# A minibinder against a HigA family antitoxin

Target, a HigA family addiction module antidote protein from Pseudomonadota: MAGGPSACPATPASQNRLARAMCVPPRRINEIVHGQRAITADTALRLAHVLGTSAQFWLGLQADYDLEQARQVDMGGMVKLTG

Starting binder, 72 residues: MKKKYRKEIEKLLKKAVKKNPELKKPAKEFLEAMSKGEIKEKGKKVFEALMILGDPIIEKAFKIIFKLLSAQ

The predicted pose of the binder on its target:
């Protein structure tokens, strides 16, 4: 049984209108903005719906961000598959 | 990298400009900064203009976009 939509309307109007439009807790959006939470597939789909973008746009941004954060890995010690 | 996001970012900027025509110049400047790879330095000034004049939902969306792009 659905638990009701009460989480949707509880968002403070001026600060978290995006969270309200997406029906997610404002903490999710705030954490994404501050880099404390990654955009998941669920979040990407909701962003795409509200904003009229593709979900792939948001996931791509997150993936490229994640790759940039991880690029400190030293590649010199790894085996490259030669073809 | 920035090229693959341009189409969607343009779409969002057009929605913002439709709601507030005063955003036309800041939106154009944002797209130019993206093309030149200058988001980290010039994008903040343009982003702040978008925040002052923009829709709250679009503003928050651009906070996310700027955060993710400025690390690249």
């Amino acid at each position: 049984m659905a638990g009701g939509p009460s989480a949707c309307p509880a968002t403070p109007a001026s600060q978290n209108r995006l969270a309200r439009a997406m029906c997610v807790p404002p903490r999710r959006i705030n954490e994404i903005v501050h880099g404390q939470r990654a955009i998941t597939a669920d979040t990407a789909l909701r962003l795409a719906h509200v904003l009229g973008t593709s979900a792939q746009f948001w996931l791509g941004l997150q993936a490229d961000y994640d790759l940039e954060q991880a690029r400190q890995v030293d590649m010199g010690g790894m085996v490259k598959l030669t073809g | 990298m920035k090229k693959k996001y341009r189409k969607e970012i343009e779409k969002l900027l057009k929605k913002a400009v439709k709601k507030n025509p005063e955003l036309k110049k800041p939106a154009k400047e944002f797209l130019e900064a993206m093309s030149k790879g200058e988001i980290k330095e010039k994008g903040k000034k343009v982003f702040e203009a978008l925040m002052i004049l923009g829709d709250p939902i679009i503003e928050k969306a651009f906070k996310i976009i700027f955060k993710l792009l400025s690390a690249q």

The site was a largely helical surface with a hydrophobic centre formed by target Ile32, Leu51, Phe57, Trp58 and Leu61. Binder helix 1 lay across target Phe57 and reached polar groups on target Ser54 and Asp64, while binder helix 4 ran from target Arg17 past Trp58 to Tyr65.

All structures and binding outcomes here were predicted by computer, and none was measured. Each mutant was made by editing the current lead, meaning the best binder so far, and was compared with it.

## The central patch and the start of helix 4

Ile9Val + Leu12Ala + Ile64Val scored far below the starting design. Binder Ile9 had rested on target Phe57, binder Leu12 on target Leu51 and Thr53, and binder Ile64 on target Ile32 and Trp58. No reliable complex emerged, perhaps because shortening all three left the hydrophobic patch poorly covered.

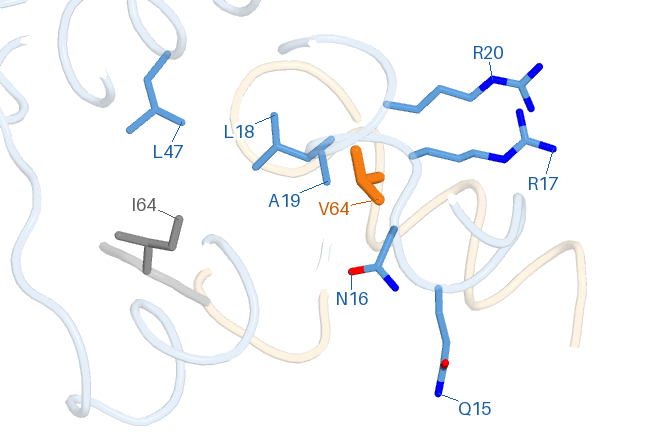
Ile64Val laid onto the earlier pose near target Leu18 and Leu47, with the old side chain gray, the new one orange and target residues blue. These views use one predicted model apiece and draw its polar contacts as dashes; a bond that most other predictions lack is treated as absent in the text.

Predicted binding was also much weaker with Lys11Arg + Lys60Ser + Ile64Thr. Binder Arg11 lost the lysine's hydrogen bond to the target Gly52 backbone, and binder Thr64 kept target Trp58 but lost Ile32. Binder Ser60 formed hydrogen bonds to target Ser14 and Gln15, which apparently could not make up the difference.

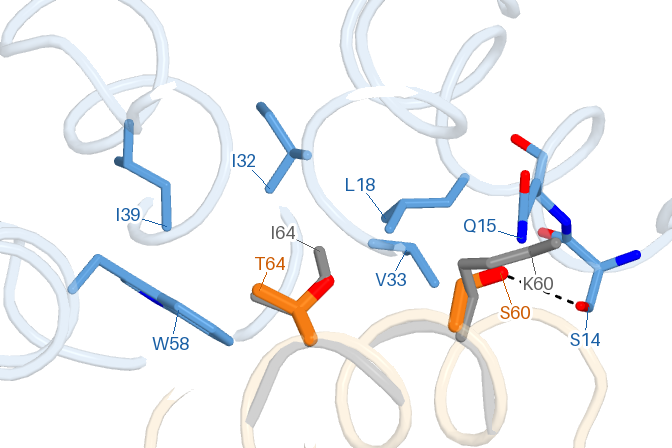
Lys60Ser + Ile64Thr with target Ser14, Gln15, Ile32 and Trp58.

Leu13Phe + Lys15Glu + Lys60Gly left predicted binding essentially unchanged and was not kept. Binder position 13 lay outside the interface, position 15 lost its hydrogen bond to the target Leu51 backbone, and position 60 gave up its packing against target Leu18 and Ile29. New helix 4 contacts with target Ser14 and Val33 may have compensated.

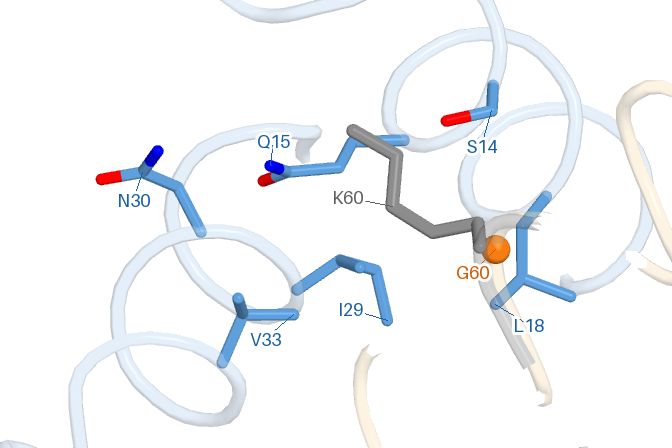
Lys60Gly with target Ser14, Leu18 and Ile29.

Pro56Glu + Glu59Ser + Lys60Gly was predicted to improve binding and became the current lead. Binder Glu56 lay against target Ser14 as well as Arg17, while binder Ser59 and Gly60 only grazed the surface. Binder Ile57 gained target Ala21, and binder Lys63 gained target Ser14 and Gln15. Smaller side chains may have let helix 4 settle closer, though no edit was tested alone.

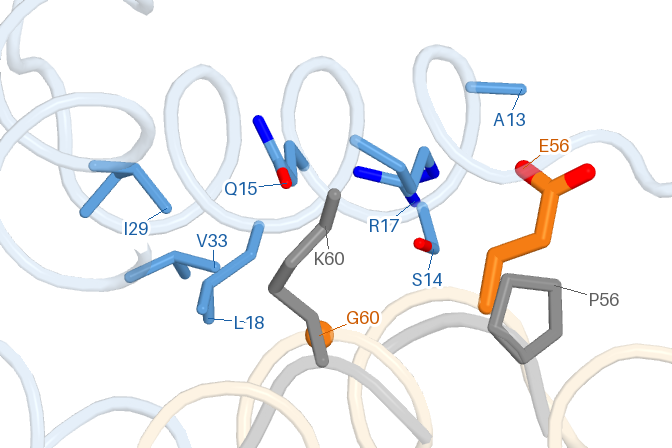
Lys60Gly + Pro56Glu with target Ser14, Arg17 and Leu18.

Asp55Met + Gly60Lys + Leu69Phe was predicted to impair binding severely, and the binder could not be placed reliably. Its loop residue Asp55 had made no steady contact, and its Leu69 had rested on target Leu61. The starting binder had accommodated Lys60, so the loop change or the bulkier Phe69 seemed likelier causes.

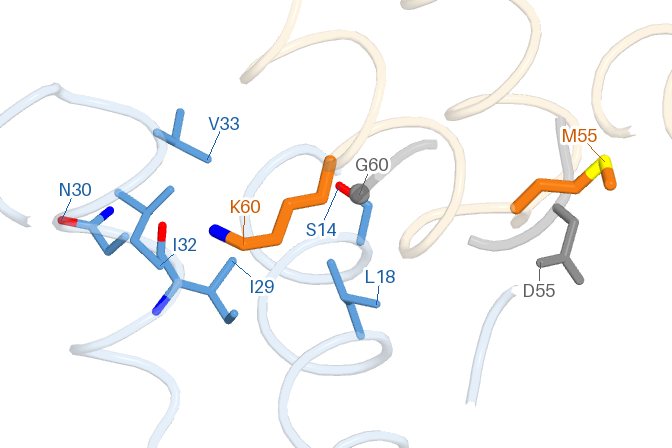
Gly60Lys + Asp55Met laid onto the earlier pose, with target Leu18, Ile29 and Val33.

With Ile52Lys + Phe66Gln, predicted binding stayed about level, and the current lead was retained. Neither binder position, in helices 3 and 4 respectively, steadily touched the target before or after, which probably explained why polar replacements were tolerated.

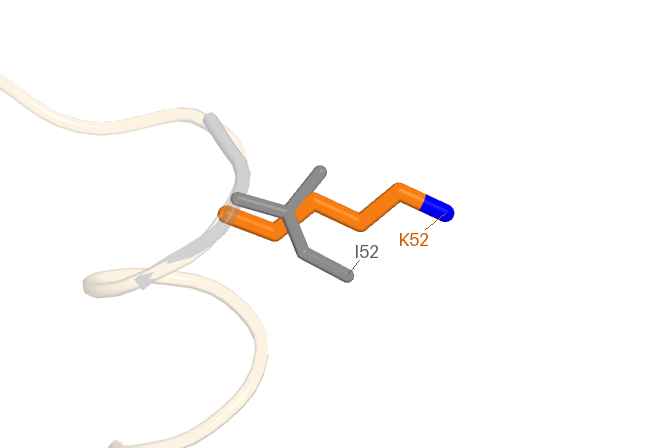
Ile52Lys, with no target residue close enough to be drawn.

Glu56Asn + Ala61Lys scored far below the current lead and gave no dependable complex. Binder Glu56 had touched target Ser14 and Arg17, and binder Ala61 had fitted against target Leu51 and Trp58. That snug, nonpolar spot probably could not house a long, charged lysine.

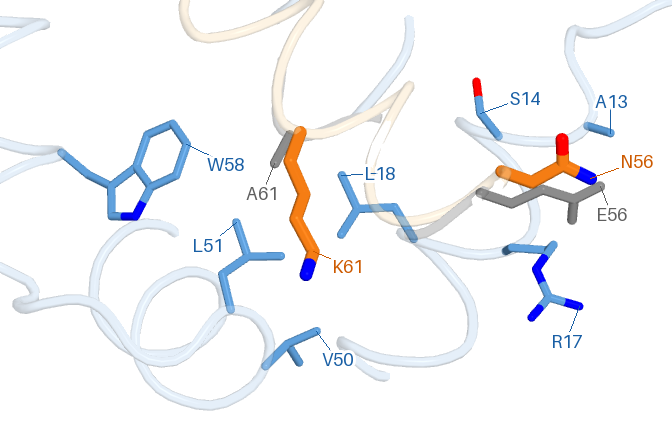
Glu56Asn + Ala61Lys with target Arg17, Leu51 and Trp58.

## Helix 1 and the middle of helix 4

Predicted binding was sharply reduced by Tyr5Phe + Lys63His + Ile64Lys, and the binding mode became uncertain. Binder Tyr5 had hydrogen-bonded to target Asp64 and the backbone of target Gly60 and Leu61, using a hydroxyl that phenylalanine lacks. Binder Lys63 had bonded to target Ser14. Binder Ile64 had sat among target Ile32, Leu47 and Trp58, where burying a charge would be expected to be costly.

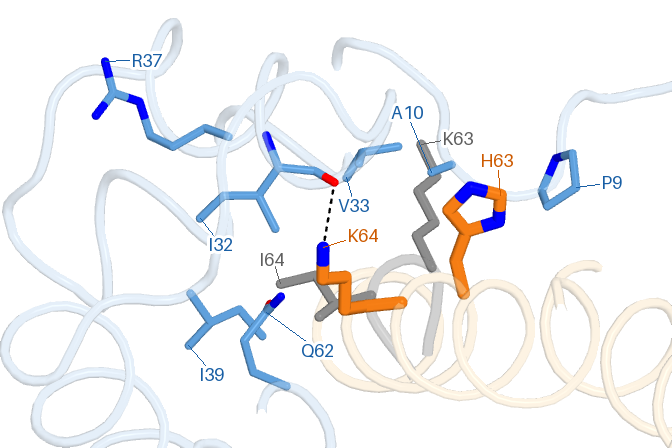
Ile64Lys + Lys63His with target Ile32, Val33 and Ile39.

Leu12Val + Ala49Leu scored about the same as the current lead and was not adopted. Binder Val12 only brushed target Leu51 and Thr53, where leucine had packed, and binder position 49 stayed out of contact. The full reach of leucine therefore appeared dispensable.

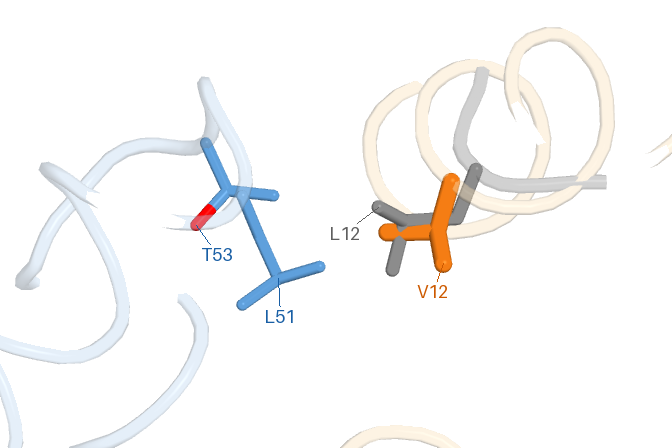
Leu12Val with target Leu51 and Thr53.

Tyr5Asn + Glu8Phe was predicted to diminish binding greatly. Binder Asn5 still touched target Phe57 but no longer reached Gly60, Leu61 or Asp64. Binder Phe8 lay against target Ser54 without the glutamate's hydrogen bonds, and the salt bridge from binder Lys4 to target Asp64 disappeared. An aromatic ring seemed a poor substitute for this polar network.

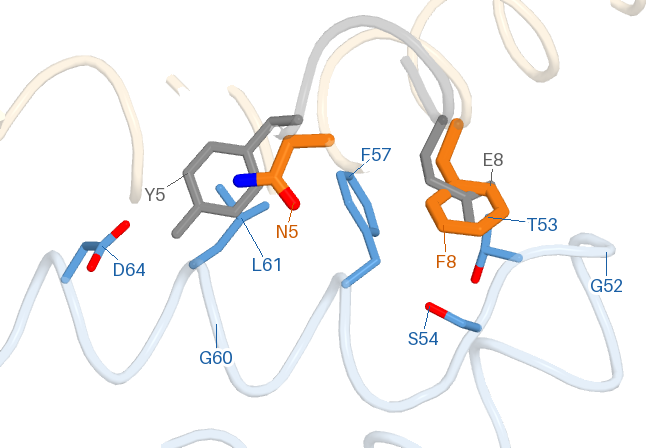
Glu8Phe + Tyr5Asn with target Ser54, Phe57 and Asp64.

For Leu12Glu + Met51Ala + Lys63Asp, predicted binding was weaker. Binder Glu12 kept target Thr53 but lost Leu51, plausibly because a carboxylate is a poor partner for leucine. Binder Asp63 hydrogen-bonded to target Gln15 in place of Ser14, and binder Ile57 lost target Leu18. Binder position 51 had no steady contact either way.

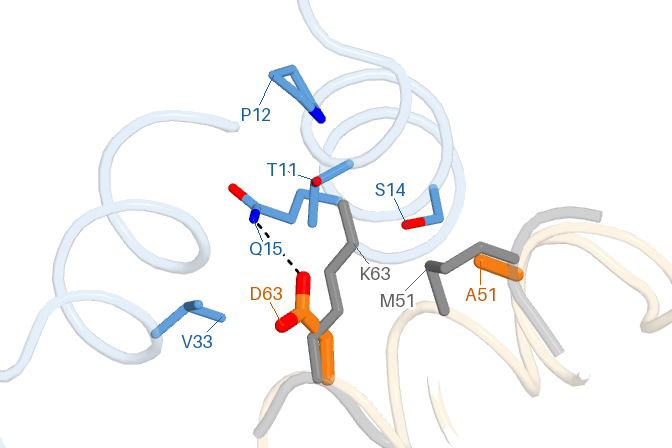
Lys63Asp + Met51Ala with target Ser14, Gln15 and Val33.

## The binder's loops and the target's aromatic face

Lys2Ser + Met34Asp was predicted to boost binding, and this mutant became the current lead. The contacts did not explain the gain. Both edits lay in binder loops with no steady target contact, and binder Lys63 even lost its hydrogen bond to target Ser14.

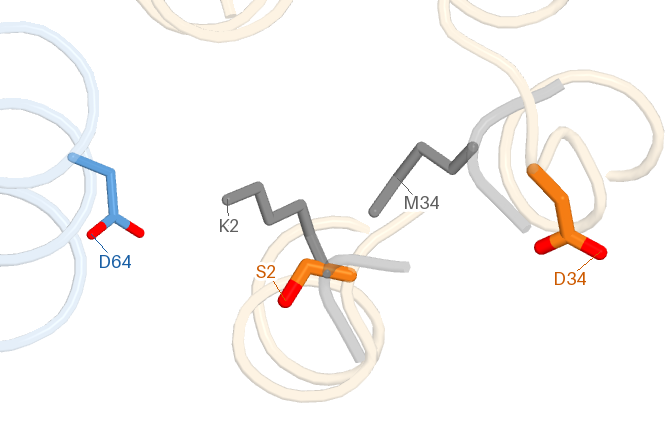
Lys2Ser + Met34Asp with target Asp64.

Lys4Leu + Ala61Asn + Ile65Phe scored far below the new lead, with no trustworthy placement on the target. Binder Leu4 lacked the charge that had paired with target Asp64. Binder Ala61 had met target Leu51, and binder Ile65 had met target Phe57 and Trp58, so larger residues there may have crowded the centre of the interface.

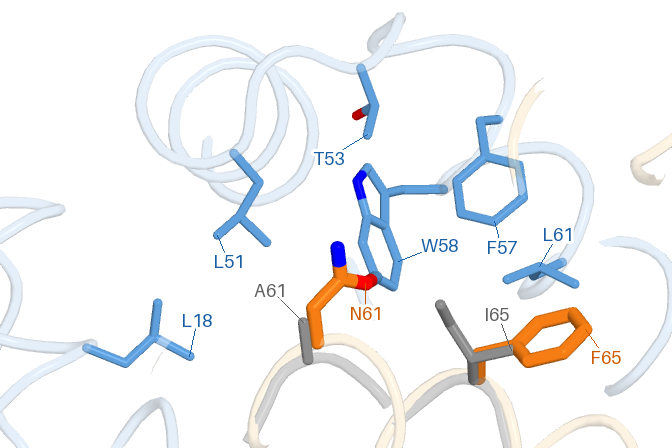
Ile65Phe + Ala61Asn with target Leu51, Phe57 and Trp58.

Predicted binding was much weaker for Glu56Ala + Ile64Thr. Binder Ala56 still touched target Ser14 and Arg17 but lost the salt bridge that glutamate made to that arginine in the current lead. Binder Thr64 again lost target Ile32. Both mutants carrying this threonine fared badly, suggesting that the position needed a larger, fully nonpolar side chain.

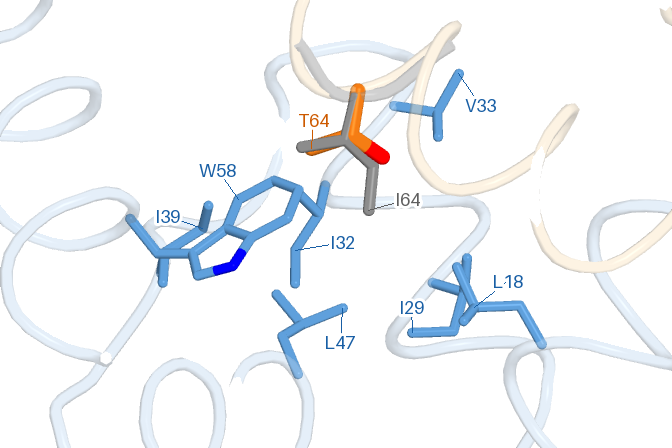
Ile64Thr with target Ile32, Leu47 and Trp58.

Tyr5Lys + Ile9Val + Leu68Glu was predicted to impair binding heavily. Binder Lys5 took over the salt bridge to target Asp64 from binder Lys4, but lost the tyrosine's bonds to the target backbone. Binder Val9 still touched target Phe57, and binder Glu68 remained against target Leu61 and Tyr65, probably an uncomfortable setting for a charge. New helix 3 contacts with target Pro9 and Ala10 did not rescue the mutant.

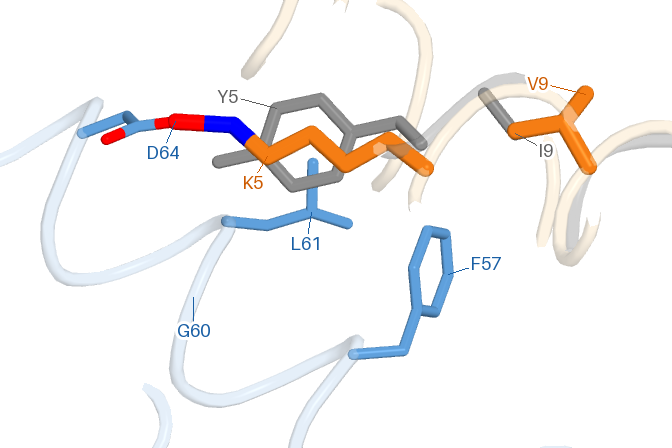
Tyr5Lys + Ile9Val with target Phe57, Leu61 and Asp64.

With Tyr5Leu + Glu8Phe + Lys63Arg, predicted binding was greatly reduced and no clear binding mode remained. The helix 1 edits removed the groups that had hydrogen-bonded to target Ser54, Gly60, Leu61 and Asp64. That seemed a likelier cause than the charge-preserving swap at binder position 63, beside target Gln15 and Val33.

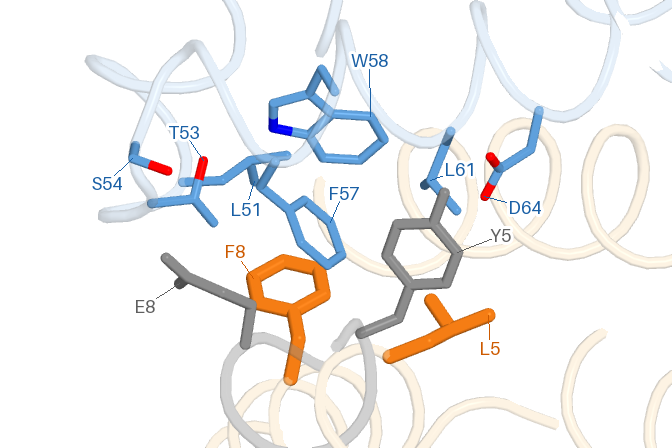
Glu8Phe + Tyr5Leu with target Ser54, Phe57 and Asp64.

## The two ends of helix 4

Ile9Gln + Ala71Val scored below the current lead. Binder Val71 kept the contact with target Tyr65 and binder Gln9 kept target Phe57, but binder Lys15 lost its bond to the target Leu51 backbone. A polar amide may have suited the phenyl ring less well than isoleucine, although the valine could also have contributed.

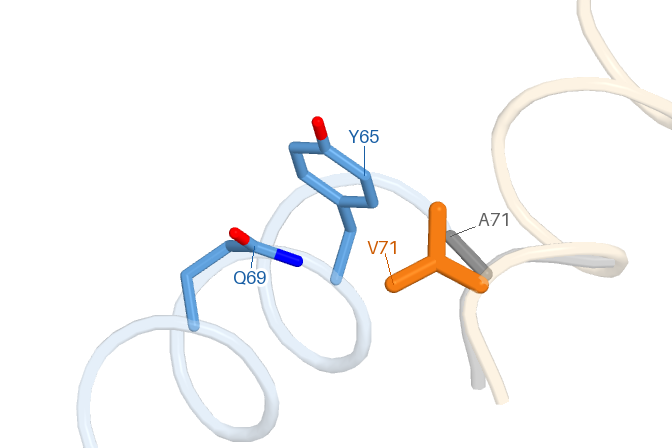
Ala71Val with target Tyr65 and Gln69.

Glu56Ser + Lys63Ala + Phe66Ile was predicted to diminish binding. Binder Ser56 touched target Arg17 without a salt bridge, and binder Ala63 kept target Val33 but lost the hydrogen bond to Gln15. Binder position 66 stayed out of contact, so the missing polar interactions were the more plausible cause.

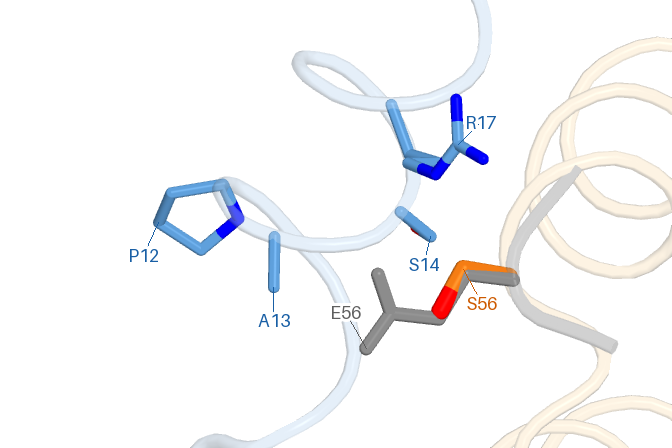
Glu56Ser with target Ser14 and Arg17.

Predicted binding was about unchanged by Glu56Pro + Ser59Glu + Gly60Lys, and the current lead stood. Binder Pro56 gave up the salt bridge to target Arg17, while binder Lys60 regained target Leu18 and Ile29, possibly an even trade. These edits exactly reversed the earlier helix 4 improvement, so its benefit was not evident alongside the loop edits.

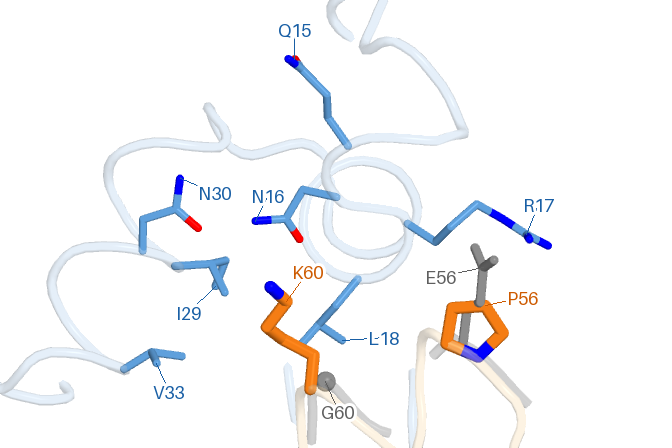
Gly60Lys + Glu56Pro with target Arg17, Leu18 and Ile29.

## The whole interface

The best design carried Lys2Ser + Met34Asp + Pro56Glu + Glu59Ser + Lys60Gly. It scored far above the starting design, and its interface was predicted with confidence.

Final binder: MSKKYRKEIEKLLKKAVKKNPELKKPAKEFLEADSKGEIKEKGKKVFEALMILGDEIISGAFKIIFKLLSAQ

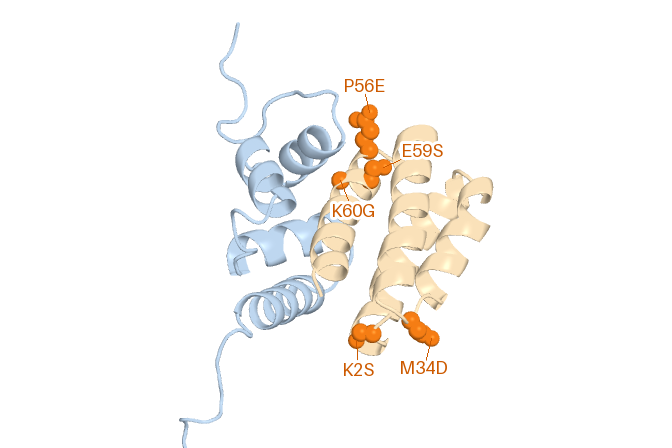
The final complex, with the target pale blue, the binder pale orange and the side chains that differ from the start as orange spheres.

The predictions favored closely fitted nonpolar side chains over the target's hydrophobic centre. Binder Ile64 met target Ile32 and Trp58, binder Ile9 and Ile65 covered target Phe57, the small binder Ala61 faced target Leu51, and binder Leu68 lay on target Leu61 and Tyr65. Beside this core, they favored binder Tyr5, which combined ring packing with hydrogen bonds, along with binder Glu8 for target Ser54 and binder Lys4 for target Asp64. Binder Lys63 appeared to suit target Gln15 and Val33.

There was more freedom near target Arg17 and Leu18, where binder Glu56, Ser59 and Gly60 ultimately did about as well as the original trio. Binder position 12 tolerated valine, and the loop pair Ser2 and Asp34 helped for reasons the contacts did not reveal.

The predictions argued against shrinking binder Ile64 or making it polar, enlarging Ala61, placing charges against the hydrophobic centre, or removing the hydrogen-bonding groups of binder Tyr5 and Glu8. Because every mutant combined edits, each of these single-position preferences remained an inference.